A nanobody against a bacterial DUF3795 domain

The surface this nanobody covered on its target, a bacterial DUF3795 domain-containing protein, was mostly helical, with a stretch of loop along one edge. It mixed acidic and basic side chains with patches of exposed hydrocarbon. All structures and effects on binding described here were computed, and none was measured.

Target sequence: MEEKITLCGDNCLVCPRYNAKSDEELKKVAELWYRVGWRNTVVSNVEISCLGCSSHKQCTYRLVECIQEHNVNKCNQCRKYPCEKINHMLIRSEEYKRNCKIKCSHEEYSILEKAFFEKEINLAK

Starting nanobody: QVQLVESGGGLVQAEGSLRLSCLVSGDFSNILSLGWYRQAPGKQREFVARIYDDGDTAYADSVRGRFTISKDNSKKTLYLQMGSLQPEDTAVYYCRLIDRKIYWGQGTQVTVSS

Numbering runs sequentially along each chain rather than following an antibody scheme. At the start, the binder's CDR1 lay against target Glu94, Glu95 and Arg98, while CDR2 faced target Lys97 and Lys101. CDR3 covered target Asn87 and Ile91 and reached Glu120, and the binder's framework met both that glutamate and the target loop around Pro82. Every change was made in the binder and compared with the baseline, meaning the best design up to that point.

Trial 1 changed leucine 32 to isoleucine, tyrosine 52 to tryptophan and alanine 58 to valine. Applied to the baseline, these were predicted to disfavor binding strongly. The original residues had rested on target Glu94, Glu95 and Arg98 (Leu32), Glu94 and Lys97 (Tyr52), and Ile121 (Ala58). Added branching and bulk may have spoiled the fit, but the variant could not be placed reliably, and it was dropped.

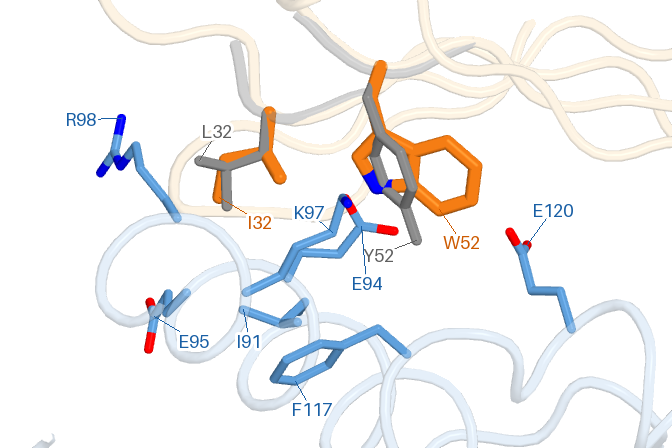
Tyrosine 52 to tryptophan and leucine 32 to isoleucine, laid onto the baseline pose, with old side chains gray, new ones orange and target residues, including Glu94, Lys97 and Arg98, blue. Here and below, any dashes link polar atoms that lie close in one sampled model; the text goes by what most predictions agree on, which may be fewer bonds.

In trial 2, following aspartate 56 to leucine, tyrosine 59 to glycine and arginine 96 to lysine, the binder was expected to bind far less tightly. Asp56 in CDR2 had formed salt bridges with target Lys97 and Lys101, and Arg96 in CDR3 with target Glu120, while Tyr59 only grazed target Ile121. Leucine cannot pair with a charge, and lysine has less reach than arginine. With no trustworthy pose, the cause stayed open.

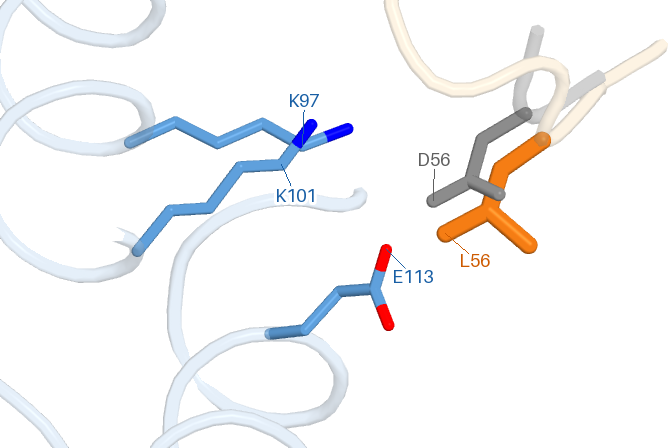
Aspartate 56 to leucine near target Lys97, Lys101 and Glu113.

Trial 3 swapped in leucine 32 to arginine, tyrosine 52 to tryptophan and aspartate 56 to histidine, which left predicted binding about the same. Arg32 still packed on target Glu94 but sat near the like charge of target Arg98, and His56 gave up the lysine salt bridges. Meanwhile Trp52 hydrogen-bonded to target Glu94, and binder Arg50 paired with it too. Gains and losses presumably cancelled, and the baseline stayed.

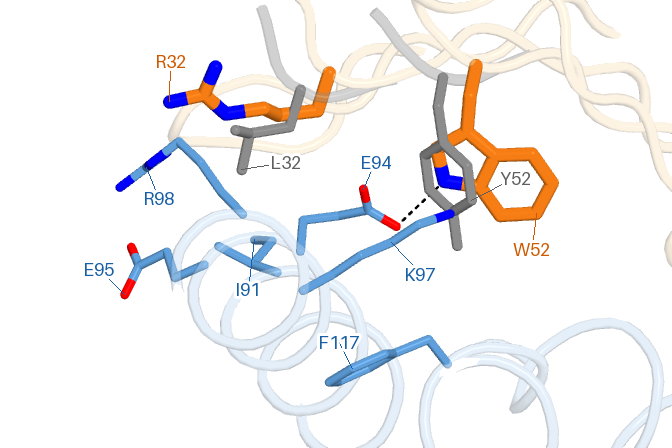
Leucine 32 to arginine and tyrosine 52 to tryptophan near target Glu94, Lys97 and Arg98.

Trial 4 applied aspartate 56 to methionine alone, and this was predicted to disfavor binding. Methionine merely brushed target Glu113. It removed an awkward meeting of two acids there, but also the salt bridges to target Lys97 and Lys101, apparently a poor exchange.

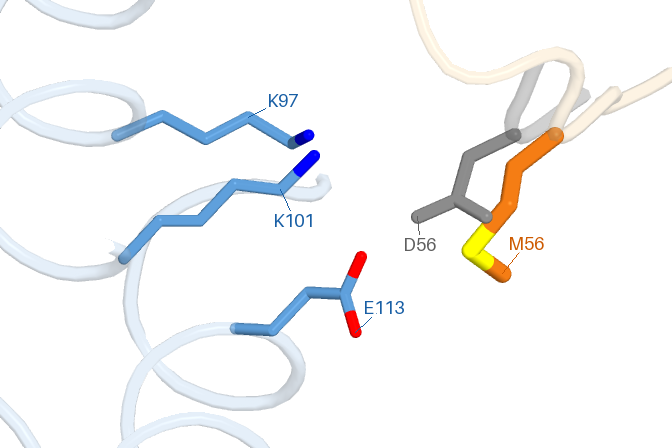
Aspartate 56 to methionine with target Lys97, Lys101 and Glu113.

After asparagine 30 to serine, aspartate 53 to asparagine and aspartate 54 to asparagine in trial 5, the binder was expected to bind less tightly. Residues 30 and 53 had been at the fringe of target Arg98, and Asp54 had paired with target Lys101. Neutralizing acids opposite a basic patch was a plausible cause, though the modelled complex was too uncertain to confirm it.

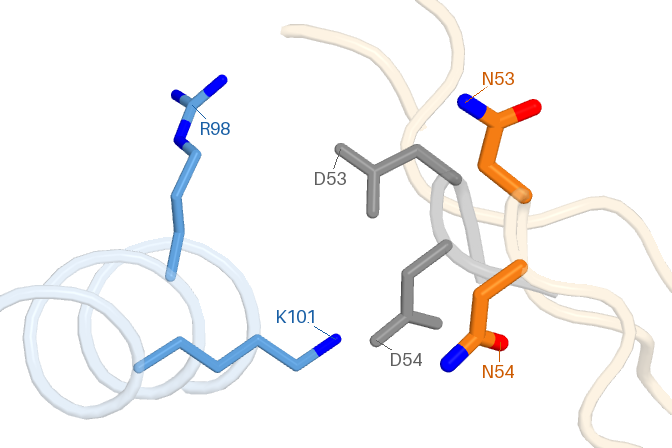
Aspartate 54 to asparagine and aspartate 53 to asparagine near target Arg98 and Lys101.

In trial 6, swapping isoleucine 98 to leucine severely impaired predicted binding. This CDR3 isoleucine had packed on target Ile91 and Glu94. Leucine is just as hydrophobic and only branches differently, so shape may have mattered in this setting, but there was no dependable pose to explain so large a drop.

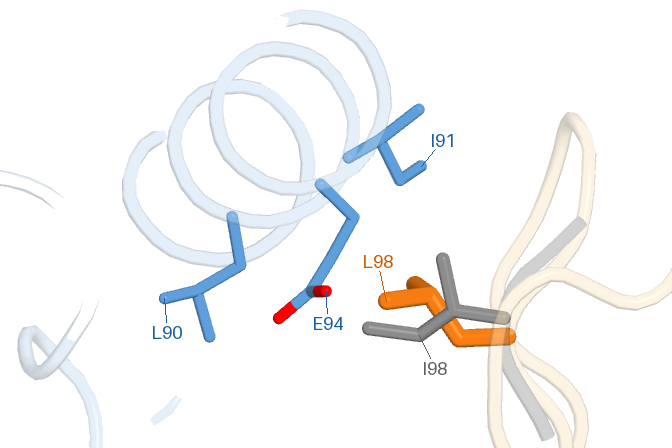
Isoleucine 98 to leucine beside target Leu90, Ile91 and Glu94.

Trial 7 applied aspartate 56 to tyrosine, which was computed to disfavor binding strongly. A large neutral ring replaced the partner of target Lys97 and Lys101, and the binder no longer settled convincingly. As with methionine, a long, largely hydrophobic side chain seemed ill suited to this charged corner.

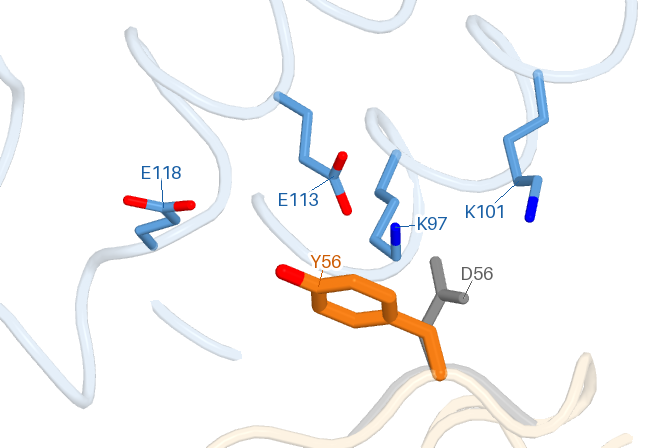
Aspartate 56 to tyrosine, laid onto the baseline pose, near target Lys97, Lys101 and Glu113.

Following leucine 32 to phenylalanine, arginine 96 to glutamate and isoleucine 98 to methionine in trial 8, the binder was predicted to bind far less tightly. Two packing residues were reshaped, and the partner of target Glu120 became an acid that should repel it. No reliable structure emerged to separate these effects, so the starting design remained the baseline.

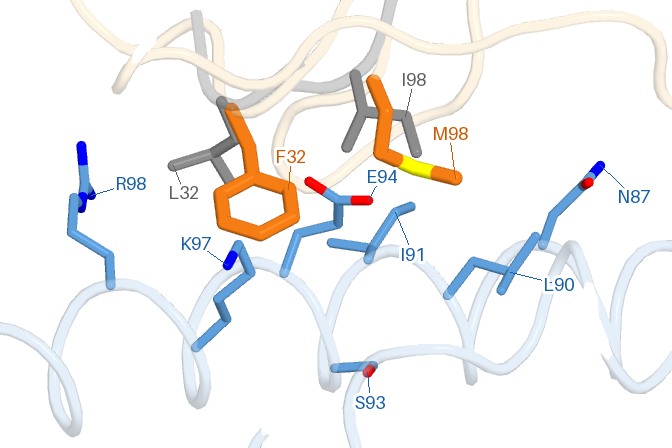
Leucine 32 to phenylalanine and isoleucine 98 to methionine, laid onto the baseline pose, near target Ile91, Glu94 and Arg98.

Trial 9 swapped tyrosine 52 to serine, and this boosted predicted binding. Where the ring had leaned on target Glu94 and Lys97, the small hydroxyl hydrogen-bonded to Glu94. Binder Ser33 now packed on that glutamate, and binder Arg50 gained a salt bridge to it and a hydrogen bond to the backbone of target Phe117. This polar network apparently outweighed the loss of hydrogen bonds from binder Gln44 to the target loop. The variant became the baseline.

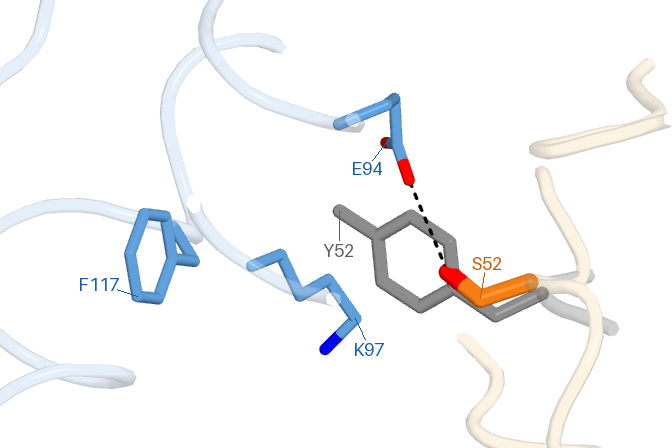
Tyrosine 52 to serine with target Glu94, Lys97 and Phe117.

Trial 10 applied arginine 50 to lysine, aspartate 54 to asparagine and arginine 96 to asparagine, together predicted to disfavor binding. Lys50 paired with target Glu94 and Glu120 but lost the backbone bond to Phe117. Asn54 traded its salt bridge with target Lys101 for a hydrogen bond to target Tyr109. Asn96 made no lasting contact, and binder Tyr37 lost its hydrogen bond to target Glu120. The new contacts seemingly did not repay the old.

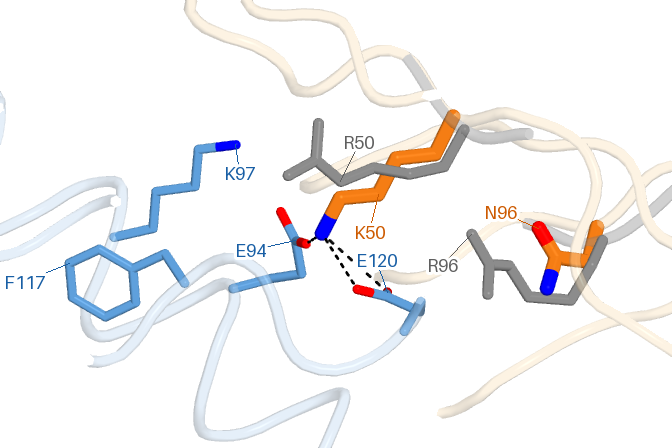
Arginine 50 to lysine and arginine 96 to asparagine near target Glu94, Phe117 and Glu120.

With leucine 32 to valine, aspartate 54 to threonine and aspartate 56 to asparagine in trial 11, the binder was expected to bind far less tightly. The shorter Val32 kept target Glu94 but let go of Glu95 and Arg98. Thr54 only hydrogen-bonded to target Lys101, and Asn56 lost the pairing with target Lys97. Binder Asp53 picked up a salt bridge to target Lys101, but binder Arg50 lost its own to Glu94, so the damage looked widely spread.

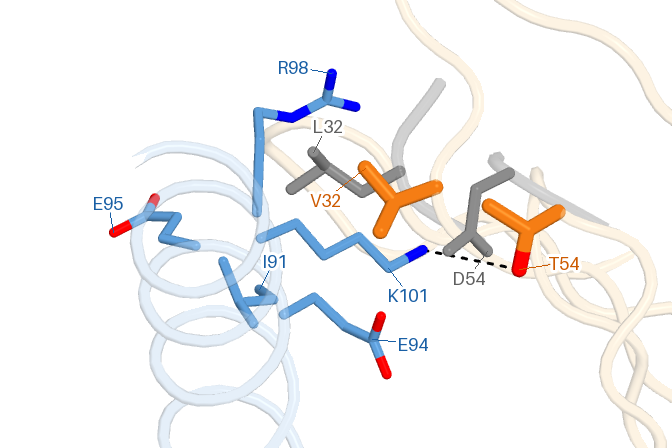
Leucine 32 to valine and aspartate 54 to threonine near target Glu94, Arg98 and Lys101.

In trial 12, swapping the binder's lysine 101 to arginine made no real difference to predicted binding. Both side chains only skimmed target Ile91 and carried the same charge, so little was at stake. The baseline kept its lysine.

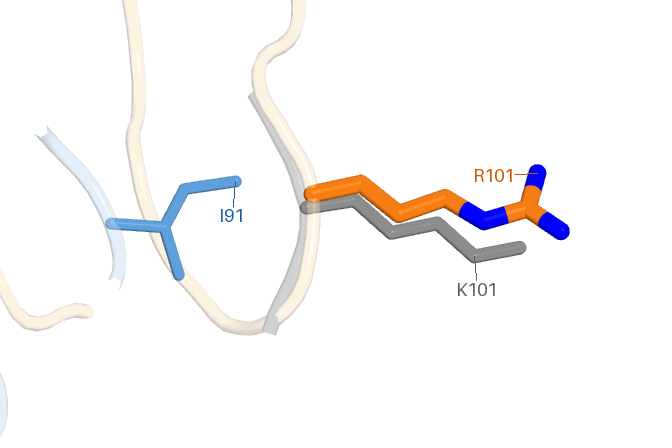
Binder lysine 101 to arginine beside target Ile91.

Trial 13 applied leucine 32 to glutamate, aspartate 99 to leucine and lysine 101 to threonine, which were predicted to disfavor binding strongly. Residues 99 and 101 stayed peripheral to target Ile91. Glu32 gained a salt bridge to target Arg98 but put a negative charge against target Glu94, which lost its bonds to binder Arg50 and Ser52. That disruption was the likeliest explanation, although the glutamate was not tested alone.

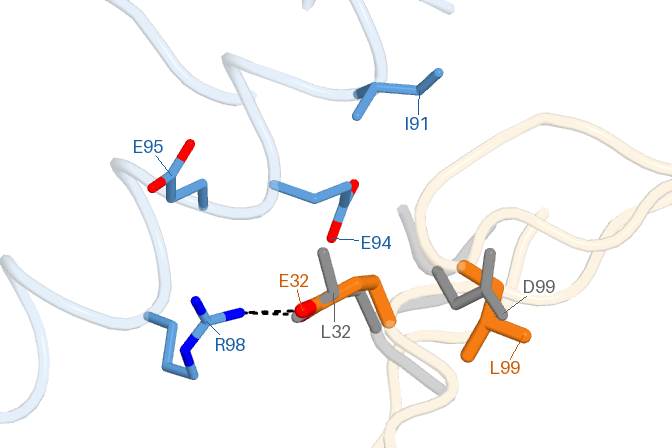
Leucine 32 to glutamate and aspartate 99 to leucine near target Ile91, Glu94 and Arg98.

Following leucine 32 to aspartate, aspartate 56 to tyrosine and arginine 96 to asparagine in trial 14, the binder was expected to bind far less tightly. It had no credible pose. An acid again replaced the leucine next to target Glu94, and the charged partners of target Lys97 and Glu120 were both removed, any of which could have contributed.

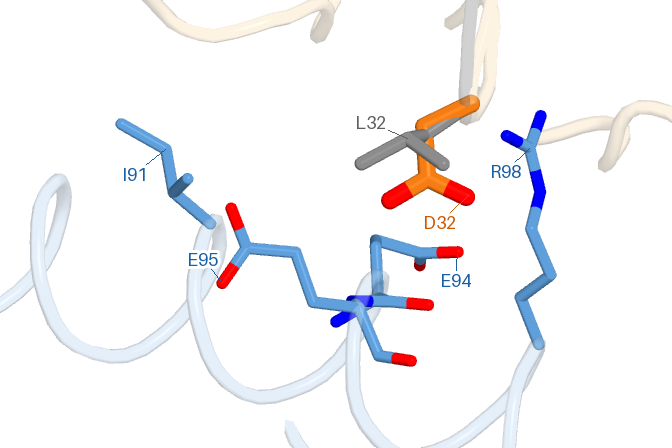
Leucine 32 to aspartate, laid onto the baseline pose, near target Glu94, Glu95 and Arg98.

Trial 15 swapped in asparagine 30 to aspartate, aspartate 56 to threonine and arginine 100 to lysine, which together boosted predicted binding. Residues 30 and 100 remained marginal, near target Arg98 and Ile91 respectively. Thr56 hydrogen-bonded to target Lys97 without the old repulsion from target Glu113, while binder Asp54 took over the salt bridge to Lys97 and Ser52 packed against it. Position 56 could evidently do without a charge, perhaps because the lysine still had partners. All three changes entered the baseline.

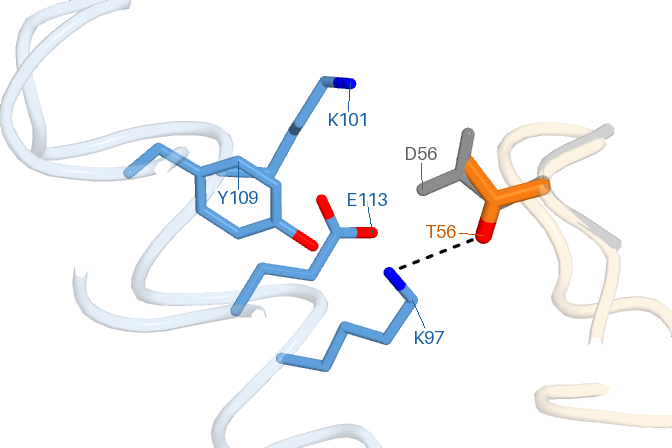
Aspartate 56 to threonine with target Lys97, Lys101 and Glu113.

Trial 16 applied arginine 96 to tyrosine, and this was predicted to disfavor binding. The salt bridge to target Glu120 became a hydrogen bond, and binder Tyr37 lost its own bond to that glutamate. Made alone, this change gave the clearest sign that a neutral donor was a poor substitute for arginine here.

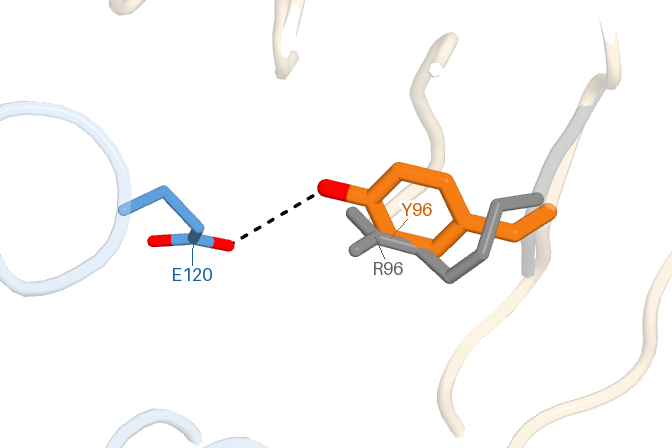
Arginine 96 to tyrosine facing target Glu120.

After alanine 58 to glycine, isoleucine 98 to leucine and isoleucine 102 to valine in trial 17, the binder was expected to bind more tightly. Gly58 drew back from target Ile121, Leu98 maintained the packing on target Leu90 and Ile91, and Val102 kept target Asn87 while releasing Ile91. Binder Tyr37 and Arg50 now packed on target Glu120, and Arg50 escaped the like charge of target Lys97, though CDR1 lost some contact with target Arg98. Trimming side chains may have let the binder reseat. Leu98 had fared badly alone in trial 6, so its effect appeared to depend on its surroundings. The set became the baseline.

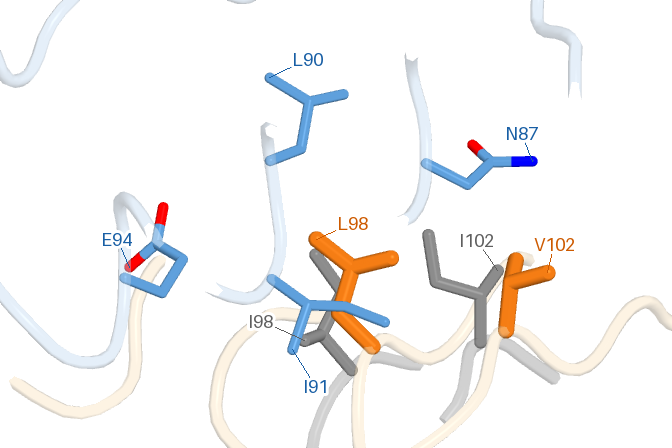
Isoleucine 98 to leucine and isoleucine 102 to valine near target Asn87, Leu90 and Ile91.

In trial 18, swapping in glycine 58 to lysine, arginine 96 to glutamate and leucine 98 to methionine severely impaired predicted binding. The changes put a long charged chain near target Ile121, reversed the charge opposite target Glu120 and altered the packing on target Leu90 and Ile91. The charge reversal was an obvious suspect, but the placement was too doubtful to tell.

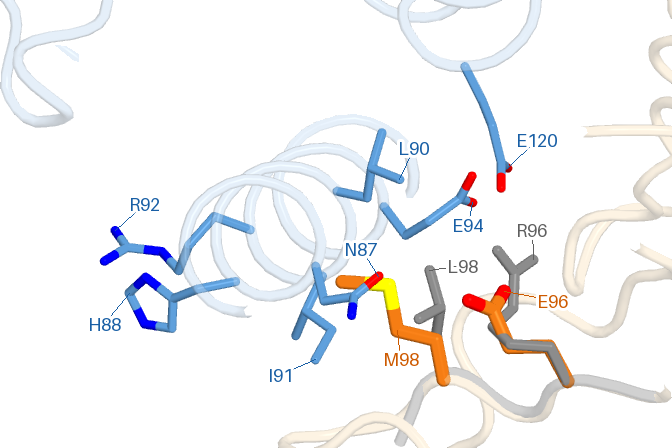
Leucine 98 to methionine and arginine 96 to glutamate, laid onto the baseline pose, near target Leu90, Ile91 and Glu120.

Trial 19 applied aspartate 30 to arginine, aspartate 99 to serine and lysine 100 to glutamate, which were computed to be roughly binding-neutral. Asp30 had by now formed a salt bridge with target Arg98. Arg30 paired with target Glu95 instead, at the price of lying near Arg98, so this rim seemed to offer a partner for either charge. Residues 99 and 100 still hardly reached target Ile91, and the baseline was retained.

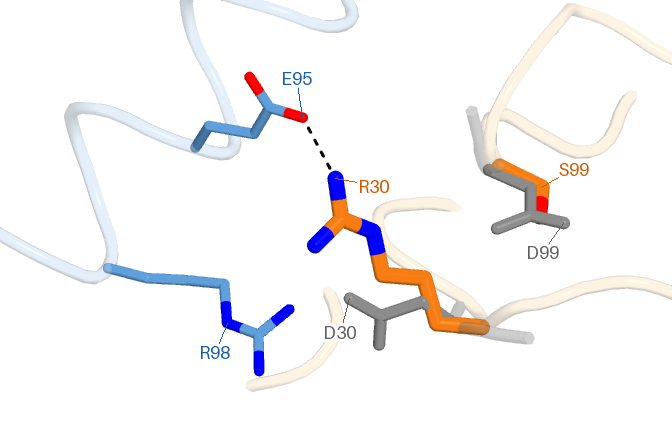
Aspartate 30 to arginine and aspartate 99 to serine, with target Glu95 and Arg98.

The best design overall was that of trial 17, carrying Asp30, Ser52, Thr56, Gly58, Leu98, Lys100 and Val102. It was predicted to bind far better than the start, with a confidently modelled interface.

Final nanobody: QVQLVESGGGLVQAEGSLRLSCLVSGDFSDILSLGWYRQAPGKQREFVARISDDGTTGYADSVRGRFTISKDNSKKTLYLQMGSLQPEDTAVYYCRLLDKKVYWGQGTQVTVSS

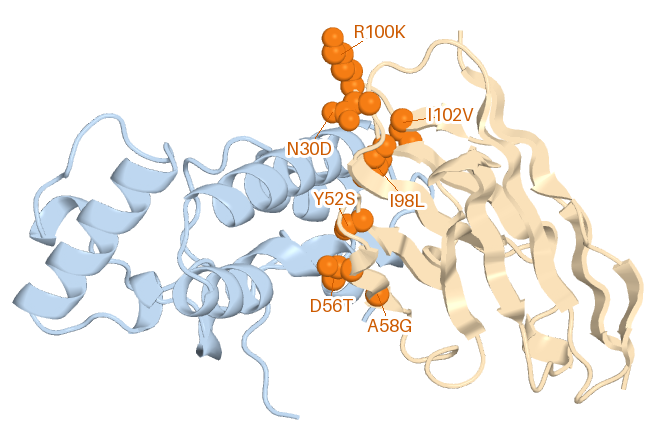
The final complex, with the target pale blue, the binder pale orange and side chains that differ from the start as orange spheres.

For this target, the predictions favored a binder that supplied partners to two glutamates. Target Glu94 was served by binder Arg50 and a small hydroxyl at 52, with Leu32 and Ser33 packed alongside. Target Glu120 was served by binder Arg96 and Tyr37, and every variant that replaced Arg96 fared worse. The target's basic patch of Lys97, Arg98 and Lys101 was matched by binder aspartates at 30, 53 and 54, with 54 the safest to keep acidic and a small polar threonine suiting 56. Aliphatic side chains at binder 98 and 102 covered target Leu90, Ile91 and Asn87, while framework Gln44, Phe47 and Trp104 extended the contact over the target loop and the helix bearing Ile121.

The predictions argued against large hydrophobic residues at binder 56 and, on evidence from combined changes, against acids at 32 or 96 and added bulk at 58. Binder positions 99 to 101 contributed little direct contact. Even a conservative change at 98 needed to be judged together with the rest of the interface.